# Fitting an antibody to an arginine-rich surface

Arginine poses a double problem for a binder: its charged tip needs polar partners to replace water, while its flat face and long stem offer surface for packing. This site on uroporphyrin-III C-methyltransferase holds several arginines, mixed with histidines, aspartates and hydrophobic residues. The binder is an antibody Fv.

Target sequence: MARFPLIVARVYDPPESMVGAHLLVDRLWPRGISKARLRPDDWPKEVTPSTALRQWLHADPGRWPEFRERYEAELAANPAAVERCLDWCRKGPVTLLTAAHDRDHNHAVVLRDWLDARL

Starting Fv: VH: EVQLVQSGAEVKKPGESLKISCKGSGYTFTSYWIGWVRQMPGKGLEWMGDIEPENIYITYSEKFKVQVTISADKSISTAYLQWSSLKASDTAMYYCARQEDYDDDVPTVYSEYWGQGTLVTVSS VL: DIVMTQTPLSLSVTPGQPASISCRSSQSLLVYYGDDLLHWYLQKPGQSPQLLIYKVSNRASGVPDRFSGSGSGTDFTLKISRVEAEDVGVYYCSQFFDNEYTFGQGTKVEIK

A model of the two together, with the target as the first chain:
Amino acid sequence: MARFPLIVARVYDPPESMVGAHLLVDRLWPRGISKARLRPDDWPKEVTPSTALRQWLHADPGRWPEFRERYEAELAANPAAVERCLDWCRKGPVTLLTAAHDRDHNHAVVLRDWLDARL
Amino acid sequence: EVQLVQSGAEVKKPGESLKISCKGSGYTFTSYWIGWVRQMPGKGLEWMGDIEPENIYITYSEKFKVQVTISADKSISTAYLQWSSLKASDTAMYYCARQEDYDDDVPTVYSEYWGQGTLVTVSS
Amino acid sequence: DIVMTQTPLSLSVTPGQPASISCRSSQSLLVYYGDDLLHWYLQKPGQSPQLLIYKVSNRASGVPDRFSGSGSGTDFTLKISRVEAEDVGVYYCSQFFDNEYTFGQGTKVEIK
Repeated sequence: MARFPLIVARVYDPPESMVGAHLLVDRLWPRGISKARLRPDDWPKEVTPSTALRQWLHADPGRWPEFRERYEAELAANPAAVERCLDWCRKGPVTLLTAAHDRDHNHAVVLRDWLDARL
Repeated sequence: EVQLVQSGAEVKKPGESLKISCKGSGYTFTSYWIGWVRQMPGKGLEWMGDIEPENIYITYSEKFKVQVTISADKSISTAYLQWSSLKASDTAMYYCARQEDYDDDVPTVYSEYWGQGTLVTVSS
Repeated sequence: DIVMTQTPLSLSVTPGQPASISCRSSQSLLVYYGDDLLHWYLQKPGQSPQLLIYKVSNRASGVPDRFSGSGSGTDFTLKISRVEAEDVGVYYCSQFFDNEYTFGQGTKVEIK
């Protein structure tokens, strides 16, 4: 069973720290980055947390543990968007890119774990 | 503890160049954007621009993008604001600030940590 | 471009009395980001700005609970329940949109 690396990186990290296909998993284009510089291989906006869920977390950042559960429920309800990401993961290494500052508590980490469990 | 220490006050003549500095300590310098803010005497705060210091991503206010140059040297944890030719109207206090950026995929930019300010006086 | 308008621009307050500062944004960030992302700063005389409130209503570390923020959409309010002498200074609201950081004009708070 060949398993390709699946990692999360910030869009601002050095490119040499990234592997394989670059998937931008933010709903909005990152601050201050030109398209020539970032050039993601895909931008699967539909896999990102809903606006309602994102607002709910931002109202109280202490909700992080419950955010993970609710985002997982959204992923479970959107198999087409998840499959789009899984297709990349089956072809080779993948880097999930996010502008999120907190490297440990962000939606891209939840998505990485979700995809990894289904590979 | 997080600190931003700016270079000292400057008295200059019109037409001279100037480069002021903002040194960050107590955190991973390259993980945060540094913003520059101008405050003219008796006036409010004006954002000038920001820099991401690891890979040198710079965003300028439209107002300031041809007037100043923002740069950084990550090897010494320092951001810079620079003029090639000062004008009397550049007389102001200049602050650097570390920006808290993105809460998830939304830019929640605010600044908890500020430098002490650098007073620049330009007069003949 | 966002324009942020504060009212009043100047406020004289008897010590121990409440104060209220309004900030109006020309656009709702809720429509674009799903969040209002409005922040408040205090600049005391002779000092650098300091963060008071982030994301509308969250007090920054060390900020007394007499400071509170509220609002949504385009209308936001900073309240000081009992003004103290140390609260003198200029208050600014701010937002970040489309790579631009915007401050309100400032509200100067003085003691009568």

All structures and outcomes here are computed, and none has been tested experimentally. Binder residues carry H: or L: for the heavy or light chain, numbered sequentially along each. Unprefixed residues belong to the target. Each candidate is made from, and compared with, the best design so far, called the template. Its mutations carry forward only if it improves on that template.

## CDR-H1 and the neighboring loops

Problem: What happens when CDR-H1 takes H:Y32->N and H:W33->R?

Solution: The pair is computed to be unfavorable. H:Y32 has no steady contact in the template, but H:W33 rests against Y12 and R31. The candidate cannot be placed reliably; plausibly, it loses that packing and brings a positive charge too near R31.

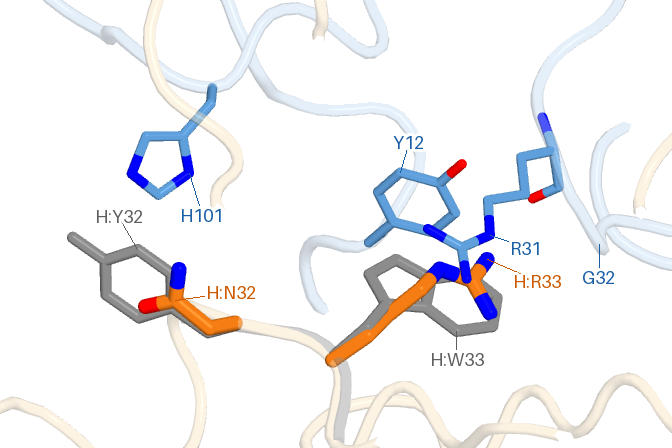
H:W33->R and H:Y32->N overlaid on the template's pose near Y12, R31 and H101, with old side chains gray, new ones orange and target residues blue. These views use one predicted model apiece and draw its polar contacts as dashes; the text goes by what most predictions agree on, which may be fewer bonds.

Problem: How do H:W33->Q, H:E54->Y in CDR-H2 and L:D35->H in CDR-L1 fare?

Solution: They give a predicted loss, with no dependable pose. In the template, H:E54 lacks a steady partner and L:D35 only grazes Q55 and H58. Glutamine is neutral, so the missing tryptophan ring may explain both losses better than charge does, though neither candidate isolates it.

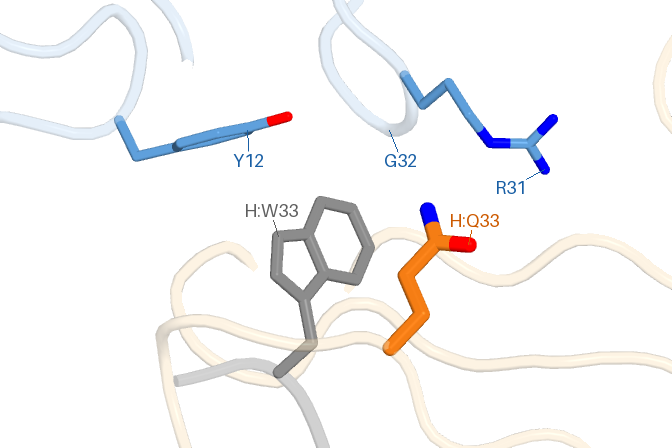
H:W33->Q beside Y12, R31 and G32.

Problem: What comes of larger aromatics, H:D105->Y in CDR-H3 and L:Y33->W in CDR-L1?

Solution: The result is a predicted loss. Although close to the like-charged D26, H:D105 forms a salt bridge with R54 and hydrogen-bonds to the R27 backbone, while L:Y33 lies against L28. The bulkier rings may not fit, but their placement is uncertain.

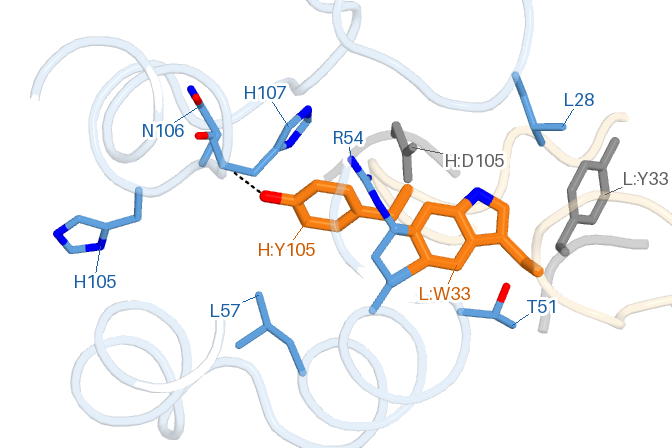
H:D105->Y and L:Y33->W near L28, R54 and H107.

Problem: What do H:N55->I in CDR-H2, H:V106->D in CDR-H3 and L:N58->L in CDR-L2 do together?

Solution: They are computed to be about neutral, so the template stays. H:I55 trades a hydrogen bond to the Y12 backbone for packing against Y12, H:D106 largely gives up valine's contact with R54, and L:58 has no steady partner either way. The pose shifts, adding salt bridges from H:E52 to R10 and from H:E54 to R10 and R103, which may offset the lost contacts.

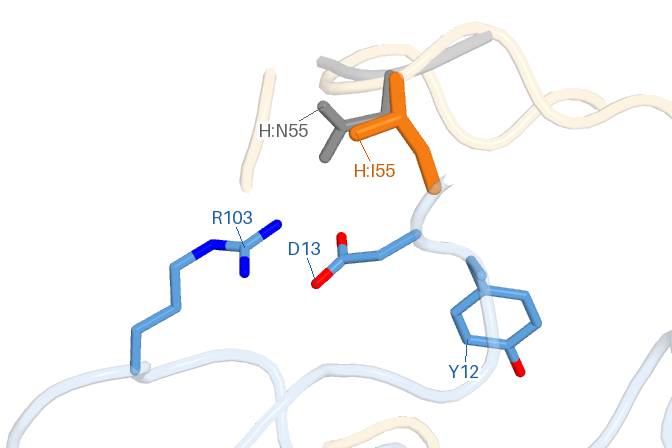
H:N55->I near Y12, D13 and R103, with the template overlaid on the new pose.

Problem: How does the design respond to H:W33->V with H:Y57->E in CDR-H2?

Solution: The change is computed to be unfavorable. H:Y57 covers Y12, I33 and R37 and hydrogen-bonds to R37, so these mutations remove both rings that meet Y12. No trustworthy pose emerges, suggesting that an acid offered to R37 cannot make up for so much packing.

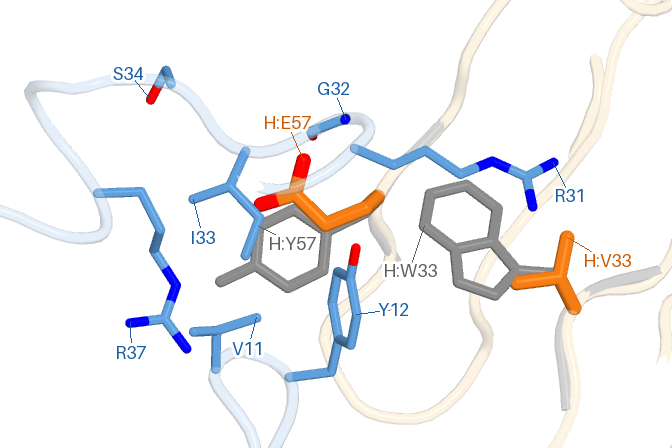
H:Y57->E and H:W33->V overlaid on the template's pose near Y12, R31, I33 and R37.

## Along CDR-H3 and CDR-H2

Problem: What follows from H:D103->Y and H:V106->S, both in CDR-H3?

Solution: This is a predicted gain, and both mutations enter the template. H:D103 packs against H58 and bonds to it through the backbone, whereas H:Y103 only brushes L57, H58 and H107. H:S106 loses valine's contact with R54. These lighter contacts do not explain the gain, but the pose shifts and H:E52 acquires a salt bridge with R10, which may contribute.

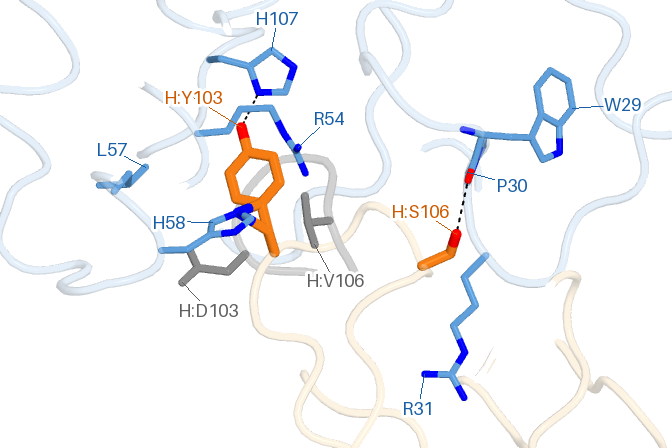
H:D103->Y and H:V106->S near R54, L57, H58 and H107.

Problem: In the same loop, what is the effect of H:Y103->F and H:D104->K?

Solution: A large loss is predicted, and the candidate has no reliable placement. H:Y103 touches the target only lightly and H:D104 has no steady contact in this template, so contacts say little. Reversing a charge near so many arginines is a plausible cause, although the missing hydroxyl could also matter.

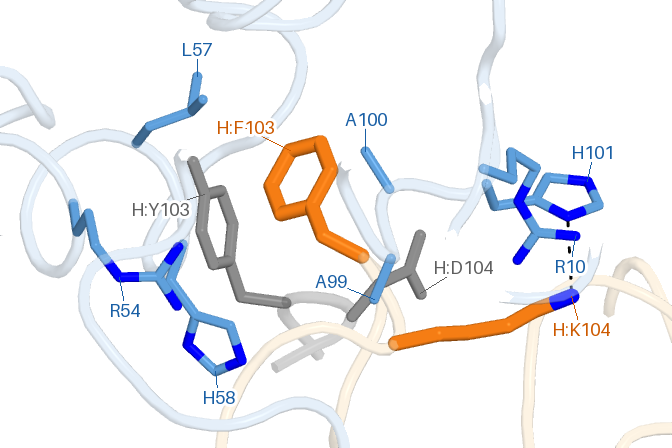
H:Y103->F and H:D104->K near R10, R54, H58 and A100.

Problem: Where do H:V109->P in CDR-H3 and L:Y32->S in CDR-L1 lead?

Solution: The prediction is essentially unchanged, and neither is kept. Proline packs against R31 as valine does, suggesting that either compact nonpolar residue serves. Neither L:Y32 nor L:S32 has a steady contact here, and a new hydrogen bond from H:N55 to R10 brings no net gain.

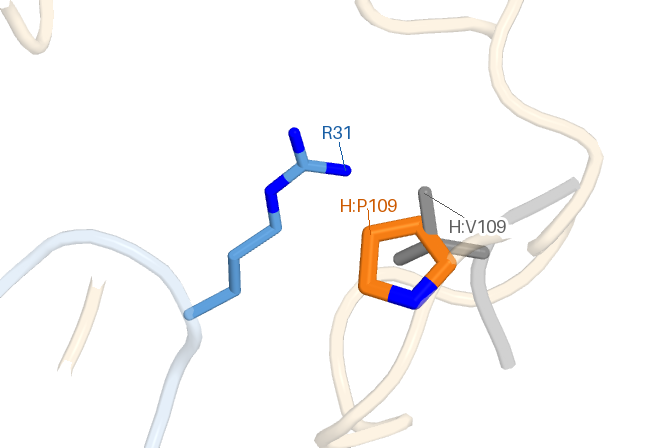
H:V109->P beside R31.

Problem: What about H:P53->T and H:N55->E in CDR-H2, with H:Y102->G in CDR-H3?

Solution: The combination is computed to be strongly unfavorable. In the template, H:N55 touches Y12 and bonds to its backbone, H:Y102 leans on H58, and H:P53 has no steady contact. Removing a proline and adding a glycine could loosen both loops, but the pose is unresolved and no single mutation can be blamed.

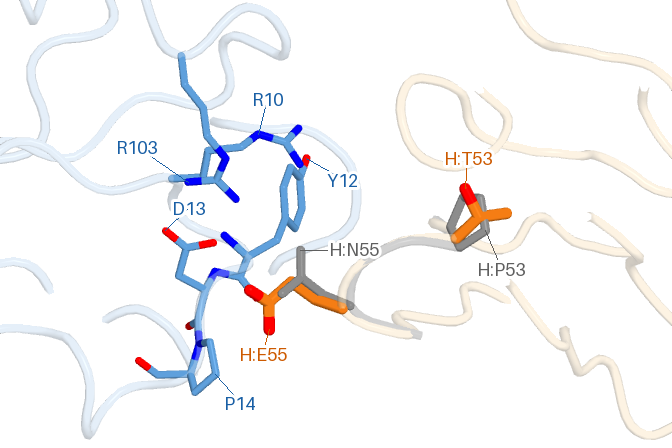
H:N55->E and H:P53->T overlaid on the template's pose near R10, Y12 and D13.

Problem: How does CDR-H2 take H:Y57->H and H:T59->V?

Solution: The pair brings a predicted loss and an uncertain pose. H:T59 merely skims G32, but H:Y57 spans Y12, G32, I33 and R37, with hydrogen bonds to R37 and the G32 backbone. Histidine probably lacks the reach to do all of this.

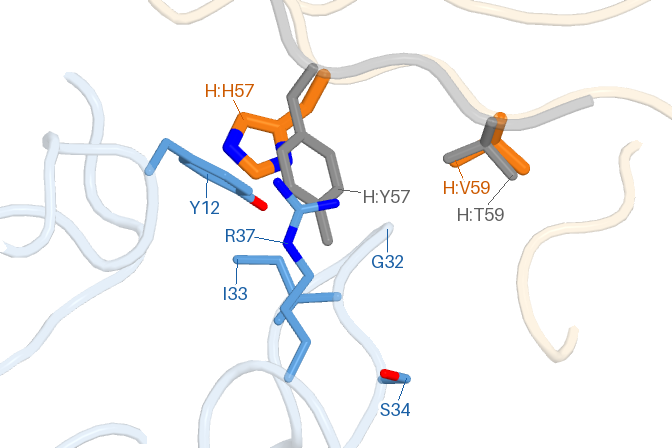
H:Y57->H and H:T59->V near Y12, G32, I33 and R37.

## CDR-L1 and the heavy-chain loops

Problem: What results from H:E100->W in CDR-H3 and L:Y33->Q in CDR-L1?

Solution: A large gain is predicted, and this candidate becomes the template. H:100 has no steady target contact before or after, while L:Q33 exchanges tyrosine's packing against L28 for glancing contacts with T51 and Q55. Elsewhere, H:E54 gains a salt bridge with R103, H:N55 bonds to R10, and H:Y103 settles against D26. The benefit may therefore be indirect, and it cannot be assigned to either mutation alone.

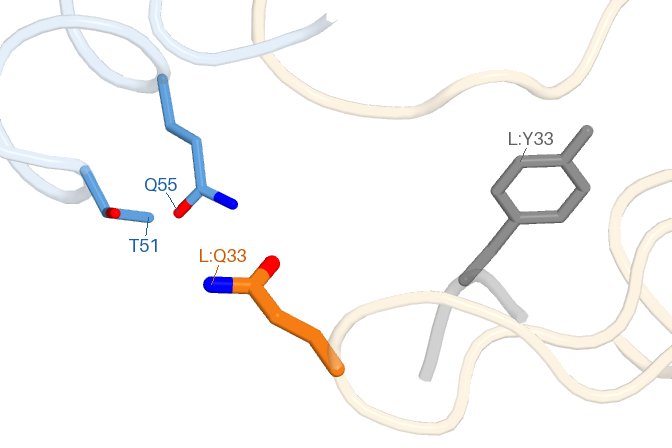
L:Y33->Q near T51 and Q55, with the earlier binder overlaid on the new pose.

Problem: What happens when two acids change, H:E54->D and H:D105->M?

Solution: The candidate is computed to be strongly unfavorable. H:D54 keeps the salt bridge with R103. H:D105, which in this template hydrogen-bonds to Q55, gives way to a methionine lying against R54 and H58. Its neighbor H:D104 loses the salt bridge it now makes with R54, which may outweigh a hydrogen bond gained between H:Y57 and R37.

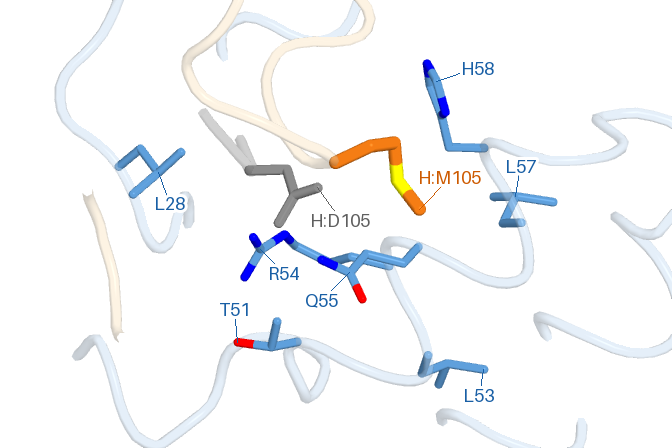
H:D105->M near R54, Q55 and H58.

Problem: How do H:Y57->L, H:D104->Y and H:D105->V compare with the template?

Solution: They produce a large predicted loss. H:D104 pairs with R54 and hydrogen-bonds to the backbones of R27 and L28, a job suited to a small carboxylate; tyrosine instead rests on A100. H:V105 meets D26 in place of Q55, and H:L57 retains only Y12 among tyrosine's partners. The pose shifts, parting H:W33 from Y12 and breaking the salt bridges to R10 and R103. New packing against G32, L28 and H58 apparently cannot compensate.

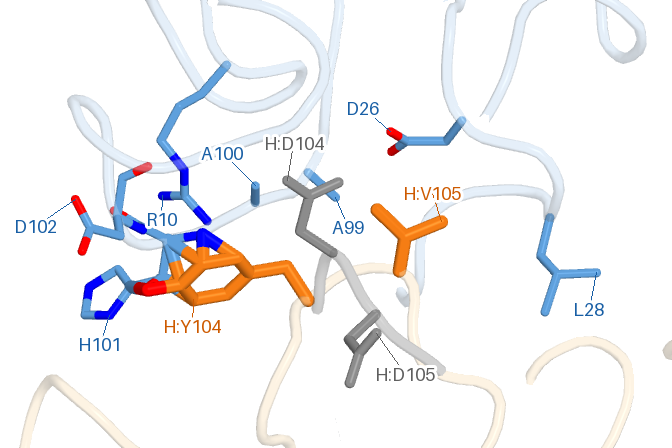
H:D104->Y and H:D105->V near D26, L28 and A100, with the template overlaid on the new pose.

Problem: What is the outcome of H:T59->R with H:D105->E?

Solution: The predicted loss is large, and no clear pose forms. In the template, H:T59 grazes G32 and H:D105 bonds to Q55. Glutamate preserves the charge, so its extra length may be the trouble, or the new arginine may be repelled by this basic site.

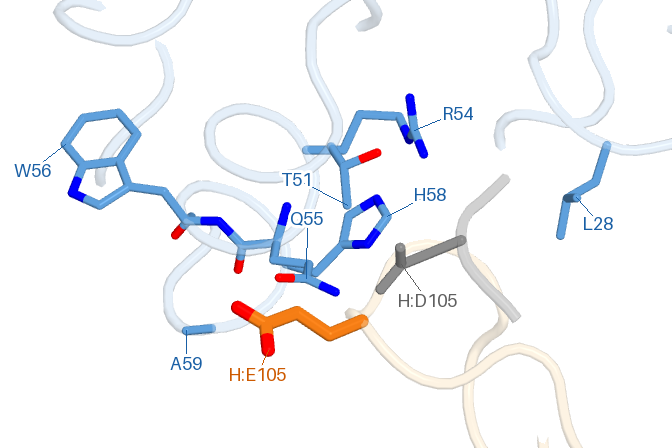
H:D105->E overlaid on the template's pose near R54, Q55 and H58.

Problem: What do H:S31->Y, H:E54->Q and H:Y102->G, one in each heavy-chain CDR, bring?

Solution: They are computed to be favorable, and all three are kept. H:Y31 preserves serine's backbone hydrogen bond to H101, adds packing against H101 and D102, and bonds to D102. H:Q54 replaces the R103 salt bridge with hydrogen bonds to R103 and the H101 backbone, as an amide can both accept and donate, and it lies against R10. H:102 only skims H58 before and after, while H:Y103 loses its packing against D26. The added contacts plausibly explain the gain, though no mutation is tested alone.

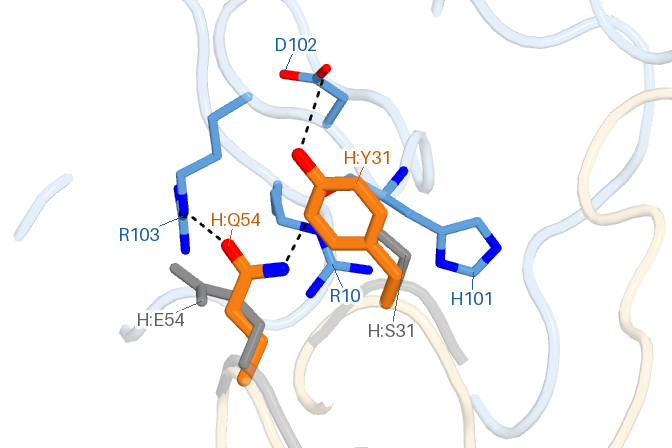
H:E54->Q and H:S31->Y near R10, H101, D102 and R103.

## The whole interface

This last candidate is the best design, a large predicted gain over the start with a confidently modelled interface. It carries H:S31->Y, H:E54->Q, H:E100->W, H:Y102->G, H:D103->Y, H:V106->S and L:Y33->Q.

Final Fv: VH: EVQLVQSGAEVKKPGESLKISCKGSGYTFTYYWIGWVRQMPGKGLEWMGDIEPQNIYITYSEKFKVQVTISADKSISTAYLQWSSLKASDTAMYYCARQWDGYDDSPTVYSEYWGQGTLVTVSS VL: DIVMTQTPLSLSVTPGQPASISCRSSQSLLVYQGDDLLHWYLQKPGQSPQLLIYKVSNRASGVPDRFSGSGSGTDFTLKISRVEAEDVGVYYCSQFFDNEYTFGQGTKVEIK

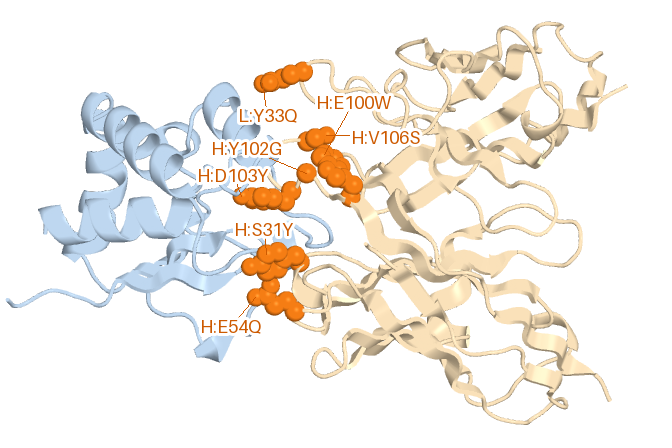
The final complex, with the target pale blue, the binder pale orange and side chains that differ from the start as orange spheres.

The predictions favor large aromatics at H:W33 and H:Y57, covering Y12, R31, I33 and R37, together with well-placed acids. H:D50 and H:D101 pair with R31, H:E52 with R10, and H:D104 with R54 and the R27 and L28 backbones. H:Q99, H:V109 and L:F96 further surround R31, and the short acid H:D105 bonds to Q55. Around R10, Y12 and H101 to R103, the favored side chains both pack and hydrogen-bond: H:Y31, H:Q54 and H:N55. H:Y103 does likewise at H58.

The predictions disfavor candidates that replace H:W33 or H:Y57, add arginine or lysine facing this basic surface, or exchange the aspartates at H:104 and H:105 for longer or hydrophobic residues. Because every candidate combines mutations, these preferences are inferred from recurring patterns and modelled contacts.